Side-chain swaps in a minibinder for a Mangrovimonas protein

The target is a carboxypeptidase regulatory-like domain-containing protein from Mangrovimonas sp.

Target sequence: MRKVVLVICLMVVSCKIDTQDVVLSGYIYDSESEKPIPNATLKIENWYYGNSPDESYTGYGLYDLTTDERGFYSVNLDTSAMINIWVIKEGYQKEFKSEKRPIKNEKINVYLKRVN

Starting binder sequence: DESVLFGKIQNELEIDKDKYTDDEIIDKVKDFIDENFDDIDSDDVKFFKMDGDLRLKYDDDGPSVPVVLQ

Structure prediction before any mutation:
Amino acid sequence: MRKVVLVICLMVVSCKIDTQDVVLSGYIYDSESEKPIPNATLKIENWYYGNSPDESYTGYGLYDLTTDERGFYSVNLDTSAMINIWVIKEGYQKEFKSEKRPIKNEKINVYLKRVN
Amino acid sequence: DESVLFGKIQNELEIDKDKYTDDEIIDKVKDFIDENFDDIDSDDVKFFKMDGDLRLKYDDDGPSVPVVLQ
């Protein structure tokens, strides 16, 4: 009885599960002016467990996006456990963000510093 | 938390991949980790090649990032 309860508790505590149907979105800004940056490139690695029998990440999806004139981006991720984002714009330092256990409406804004 | 490790490396470490061999890049990254993290043993970080790119990860079953973004 105790071992069965412990196994159940361990499975709940060690939830290596993906969040389904994640909408990832956000705005990219100039860190000095705080104005939005259009046409910034986002390279996204979306890591997920899937049905991994050994609780390891089974794979990742690659996404290349650009911000619109408002500095906005959005992408739908069917399943996600960790999101890695690189933001690239000529004249700015590259910026990296990482988010574990994303929520269904995940918002990640990024401020880029000018190269000077 | 590997998010912090990845973030520090990706945002603060600059390596010209064309100037150095993979082994030299690995040594530079390990030195950076030793200089910037008190609680991470750089020998516990794993380096490997995937699709021609050198990547690093912390846990064998965890996510990875490229050492130098293409």

All structures and effects described here come from computational prediction, and real binding may differ.

Imagine a design that differs from the starting binder only by Q70→E. How would its predicted affinity compare? It is roughly unchanged. Neither glutamine nor glutamate keeps a steady hold on the target from the binder's last position, so the added charge probably has no partner. The starting binder remains the running best.

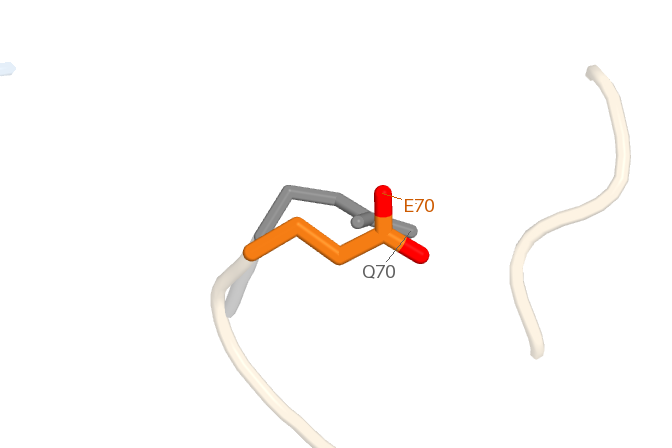
Q70→E, with no target residue near enough to draw; close-ups show old side chains in gray, new ones in orange and target residues in blue. In every panel, a dashed line is a polar contact in that particular model; only those that persist from model to model count as bonds in the text.

If the running best acquires F6→Y, which way does predicted binding move? Downward. F6, in the binder's first helix, packs against the target's M82 and F96, while tyrosine keeps only F96. The binder's M50 picks up target W47, but its D61 loses a backbone hydrogen bond to target Y57. A hydroxyl may be unwelcome on this greasy patch, and F6 stays.

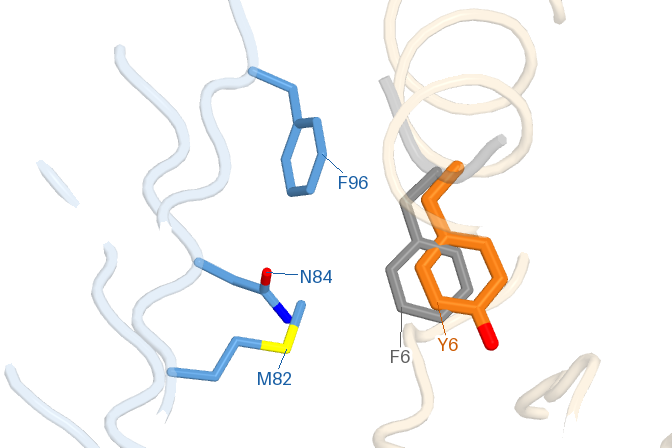
F6→Y beside target M82, N84 and F96.

Does S64→L improve predicted affinity? No, it drops sharply. This binder loop serine only grazes the target's E45, W47 and N84, and with leucine there is no reliable bound arrangement. The position may have little room for bulk, so serine is retained.

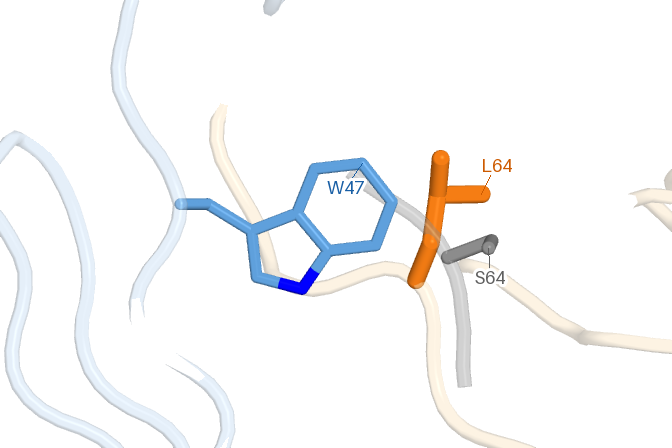
S64→L beside target W47.

Is the predicted effect of Q70→D positive, negative or null? About null. Like glutamate, aspartate at the binder's tip finds no lasting contact with the target, and the running best is unchanged.

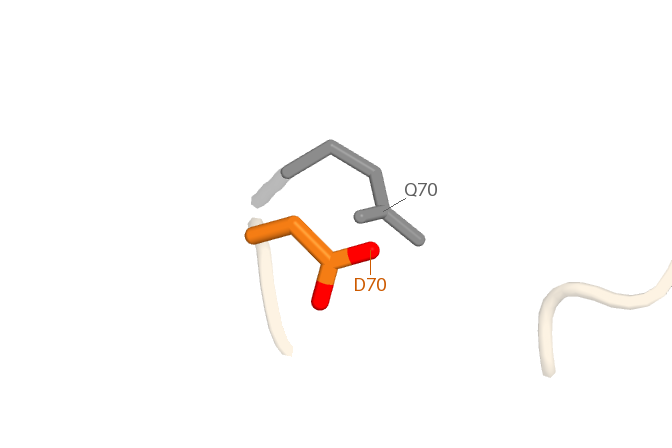
Q70→D, with no target residue near enough to draw.

With Q10→R, is the binder expected to become less sticky? Yes, much less. Q10, in the binder's first helix, hydrogen-bonds to target W86 and lies against W86 and F96. The arginine design cannot be placed with confidence and is dropped. Its longer, positive side chain may fit poorly so near the target's K94.

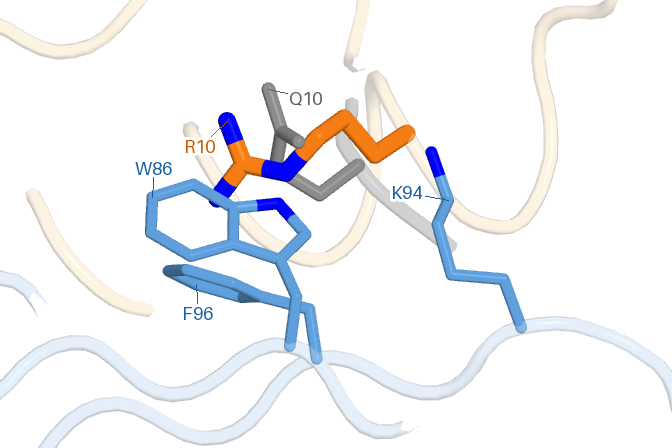
Q10→R laid onto the earlier pose, with target W86, K94 and F96.

Do E2→W and P63→Y together enhance predicted binding? No, they greatly reduce it, and neither is kept. The binder's helical E2 forms a salt bridge with target K100, and its loop residue P63 rests on target W47, Y57 and M82. With both replaced, no dependable complex emerges. Lost charge pairing or a crowded loop could be responsible, but this design cannot separate them.

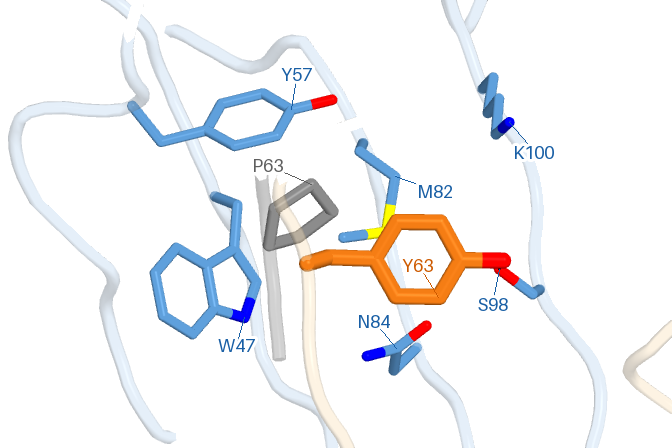
P63→Y among target W47, Y57, M82, N84, S98 and K100.

Imagine the running best with E2→L and L69→P. How would its predicted affinity compare? It is far lower, with no trustworthy pose, so both swaps are discarded. Leucine cannot make E2's salt bridge. Proline shortens the reach of the binder's L69, a tail residue that packs on target W86, I88 and K94, and also constrains the backbone. Either swap could do the damage.

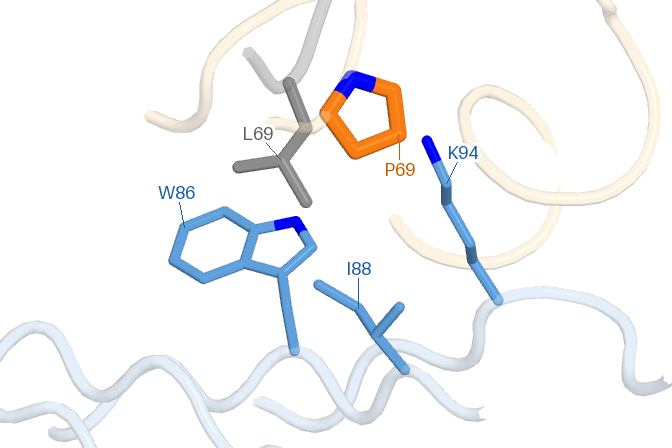
L69→P beside target W86, I88 and K94.

Suppose the running best acquires P63→L alone. Where does predicted binding go? Steeply down. Leucine is hydrophobic too, yet the binder no longer settles convincingly on the target. Proline's compact ring may shape the loop to fit against target W47, Y57 and M82, which would also help explain the tyrosine design. P63 stays.

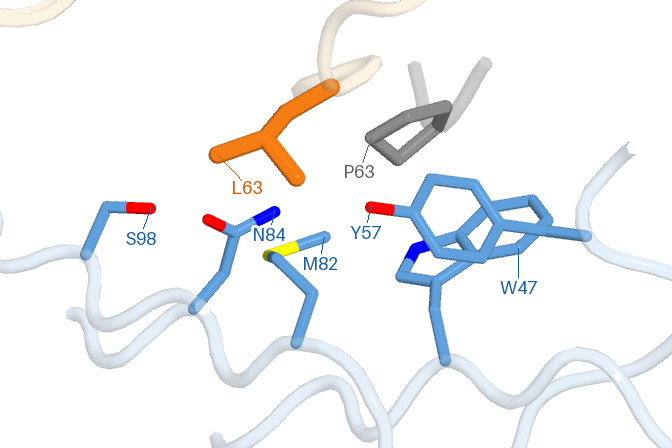
P63→L among target W47, Y57, M82, N84 and S98.

Does S3→L improve predicted affinity? No, it holds steady. Serine in the binder's first helix only brushes target M82, S98 and K100, whereas leucine packs on K100. Elsewhere, the binder's D51 gains a hydrogen bond to target Y60, but F6 leaves target M82 and D61 leaves target S56 and Y57. Gains and losses seem to cancel, and the swap is not adopted.

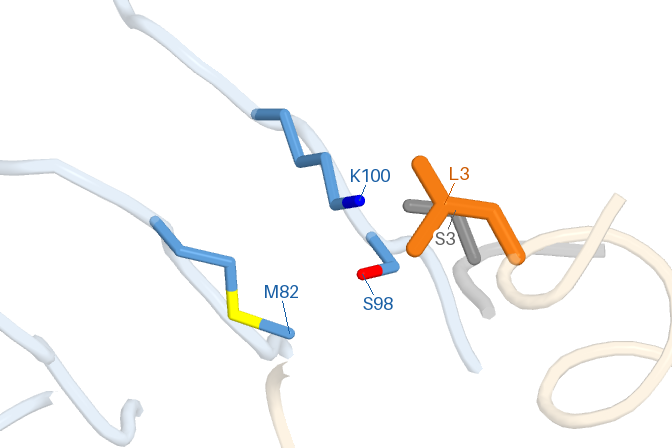
S3→L beside target M82, S98 and K100.

Is the predicted effect of N11→K positive, negative or null? Strongly negative. The binder's helical N11 lies against target F96 and hydrogen-bonds to its backbone. Lysine leaves the pose uncertain, perhaps because a long, charged chain cannot reproduce the short amide's bond. Asparagine stays.

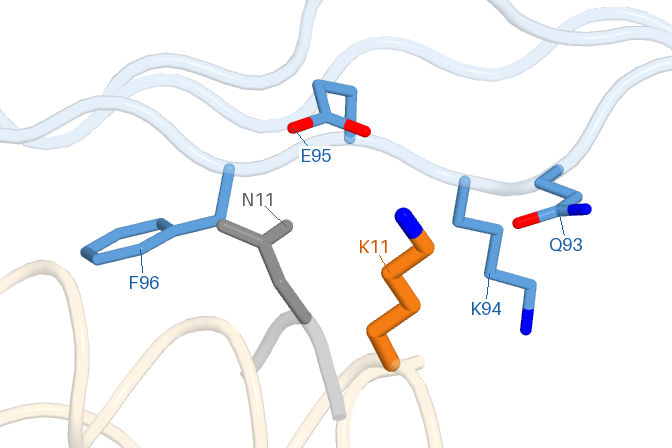
N11→K beside target Q93, K94, E95 and F96.

With V65→M, is the binder expected to become less sticky? No, it is about equally sticky. The binder's loop valine packs on target W86 and F96, while methionine gives these up and only skims target E45. New contacts from binder Q10 to target K94 and from binder L69 to target K43 may compensate. The running best does not change.

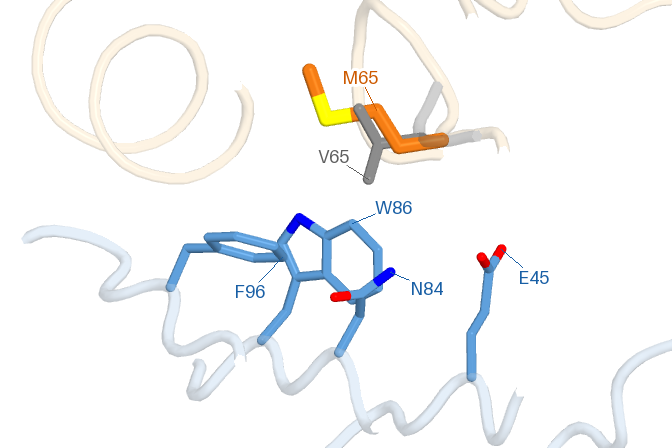
V65→M among target E45, N84, W86 and F96.

Do D53→V and Q70→D together enhance predicted binding? Yes, and this design becomes the running best. Neither binder position touches the target steadily before or after, so contacts do not explain the gain. Q70→D alone made little difference, which points to D53→V or to the combination. Position 53 lies in the binder's second strand, and valine generally suits strands better than aspartate, so a steadier fold is one possibility.

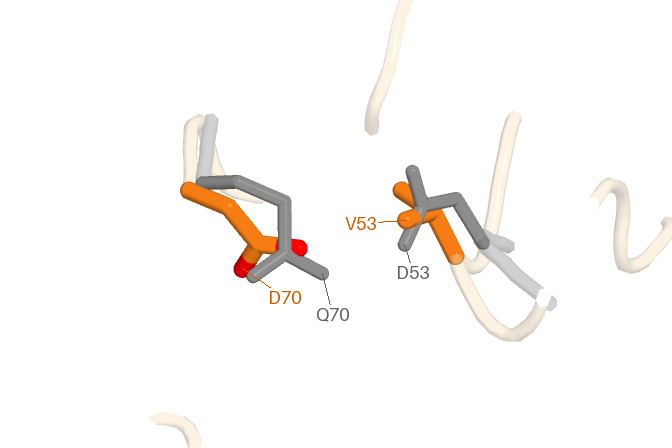
D53→V and Q70→D, with no target residue near enough to draw.

Imagine a design that differs from the running best only by V65→I. How would its predicted affinity compare? It is higher, and the swap is carried forward. Valine packs on target W86 and F96, and isoleucine here on W86 alone, but hydrogen bonds appear from binder S3 to target S98 and from binder Q10 to target K94. Unlike methionine, isoleucine keeps valine's branching near the backbone, and its extra carbon may seat the binder better.

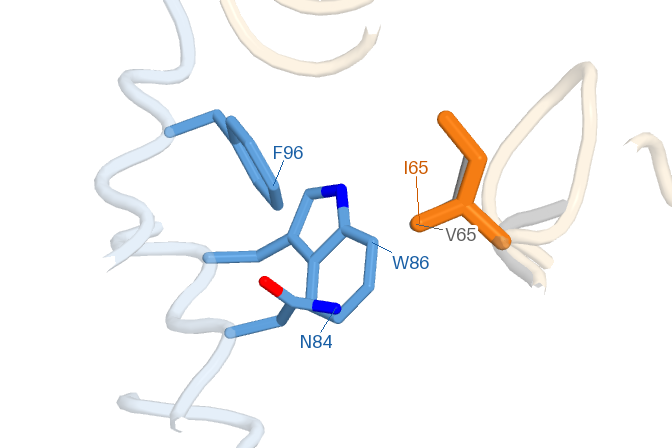
V65→I beside target N84, W86 and F96.

If the running best acquires G62→K and L69→K, which way does predicted binding move? Far downward, to no credible pose, and both swaps are set aside. The binder's loop G62 makes only glancing contact with target Y57, while its L69 now lies against target K43, W86 and K94. Lysine at 69 could be repelled by those lysines, or the loop may need glycine's flexibility. The two effects cannot be told apart.

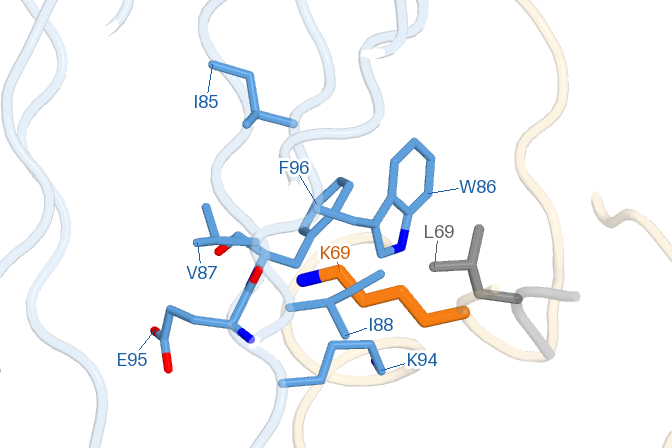
L69→K laid onto the earlier pose, with target I85, W86, V87, I88, K94, E95 and F96.

Does Q10→D improve predicted affinity? Yes, and this design is the new running best. Aspartate gives up glutamine's packing on target W86 and F96 and a hydrogen bond to K94, but keeps the hydrogen bond to W86 and a backbone-mediated one with K94. The binder shifts, bringing its N11 against target Q93 and K94, with a hydrogen bond to the K94 backbone. Binder E2, S3 and F6 lose target K100, S98 and M82, respectively. A short, negative side chain plausibly suits the neighborhood of K94, where arginine fared badly.

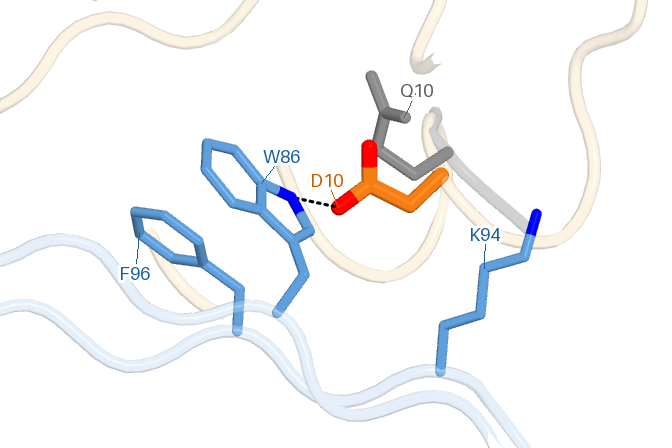
Q10→D with the old binder laid onto the new pose, beside target W86, K94 and F96.

Is the predicted effect of F6→V positive, negative or null? Strongly negative. The binder's F6 still packs on target F96, and with valine no clear docking is found. Valine is probably too short to replace the ring, and it suits helices less well. F6 is retained.

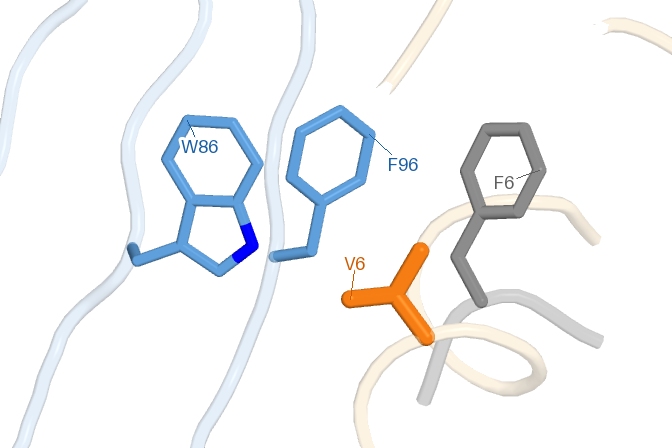
F6→V laid onto the earlier pose, with target W86 and F96.

With F6→L, is the binder expected to become less sticky? Yes, much less, and the swap is dropped. Leucine still reaches target F96, and binder D61 gains a backbone hydrogen bond with target Y57. However, binder D10 loses its bond with target K94, and N11 no longer packs on target Q93 and K94. Taken with tyrosine and valine, this suggests that an unadorned aromatic ring best positions the helix.

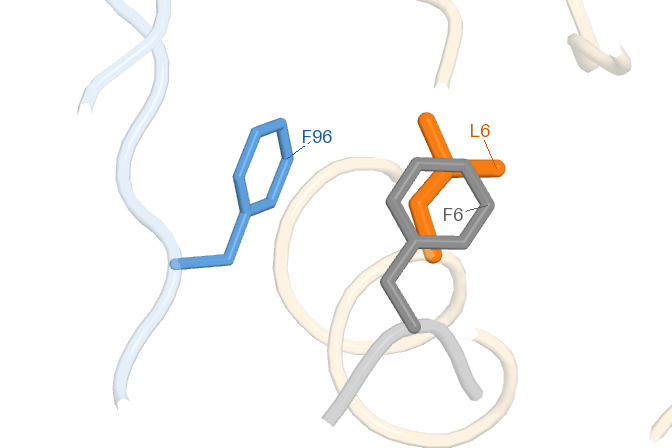
F6→L beside target F96.

The best design overall carries Q10→D, D53→V, V65→I and Q70→D. It is predicted to bind far better than the starting binder, with a confidently modelled interface.

Final binder sequence: DESVLFGKIDNELEIDKDKYTDDEIIDKVKDFIDENFDDIDSDDVKFFKMDGVLRLKYDDDGPSIPVVLD

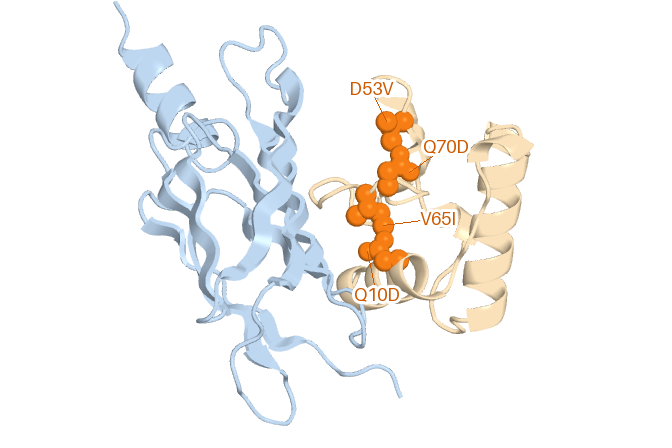
The final complex, with the target in pale blue, the binder in pale orange and side chains that differ from the start as orange spheres.

The predictions favor a binder that covers the target's strand residues W86 and F96 with well-fitted hydrophobic side chains. In the final model, binder F6, P63 and I65 meet F96, while I65, P66 and L69 meet W86. Phenylalanine is preferred at 6, branched isoleucine at 65, and proline at 63, where it now also packs on target M82 and S98.

Around that patch, the models favor short polar side chains on the binder: D10 to hydrogen-bond with target W86, N11 to bond with the backbone of target K94, and a small S64, which has a backbone hydrogen bond with target N84. Binder R55 pairs with target E45 and joins M50 on target W47, though R55, M50 and P66 were never varied. Away from the interface, valine at 53 appears helpful, while 70 tolerates either acid.

The predictions argue against long positive side chains at binder positions 10 and 11, leucine at 63 or 64, and tyrosine, valine or leucine at 6. Replacing E2, G62 or L69 also looks risky, but the evidence there comes only from paired swaps.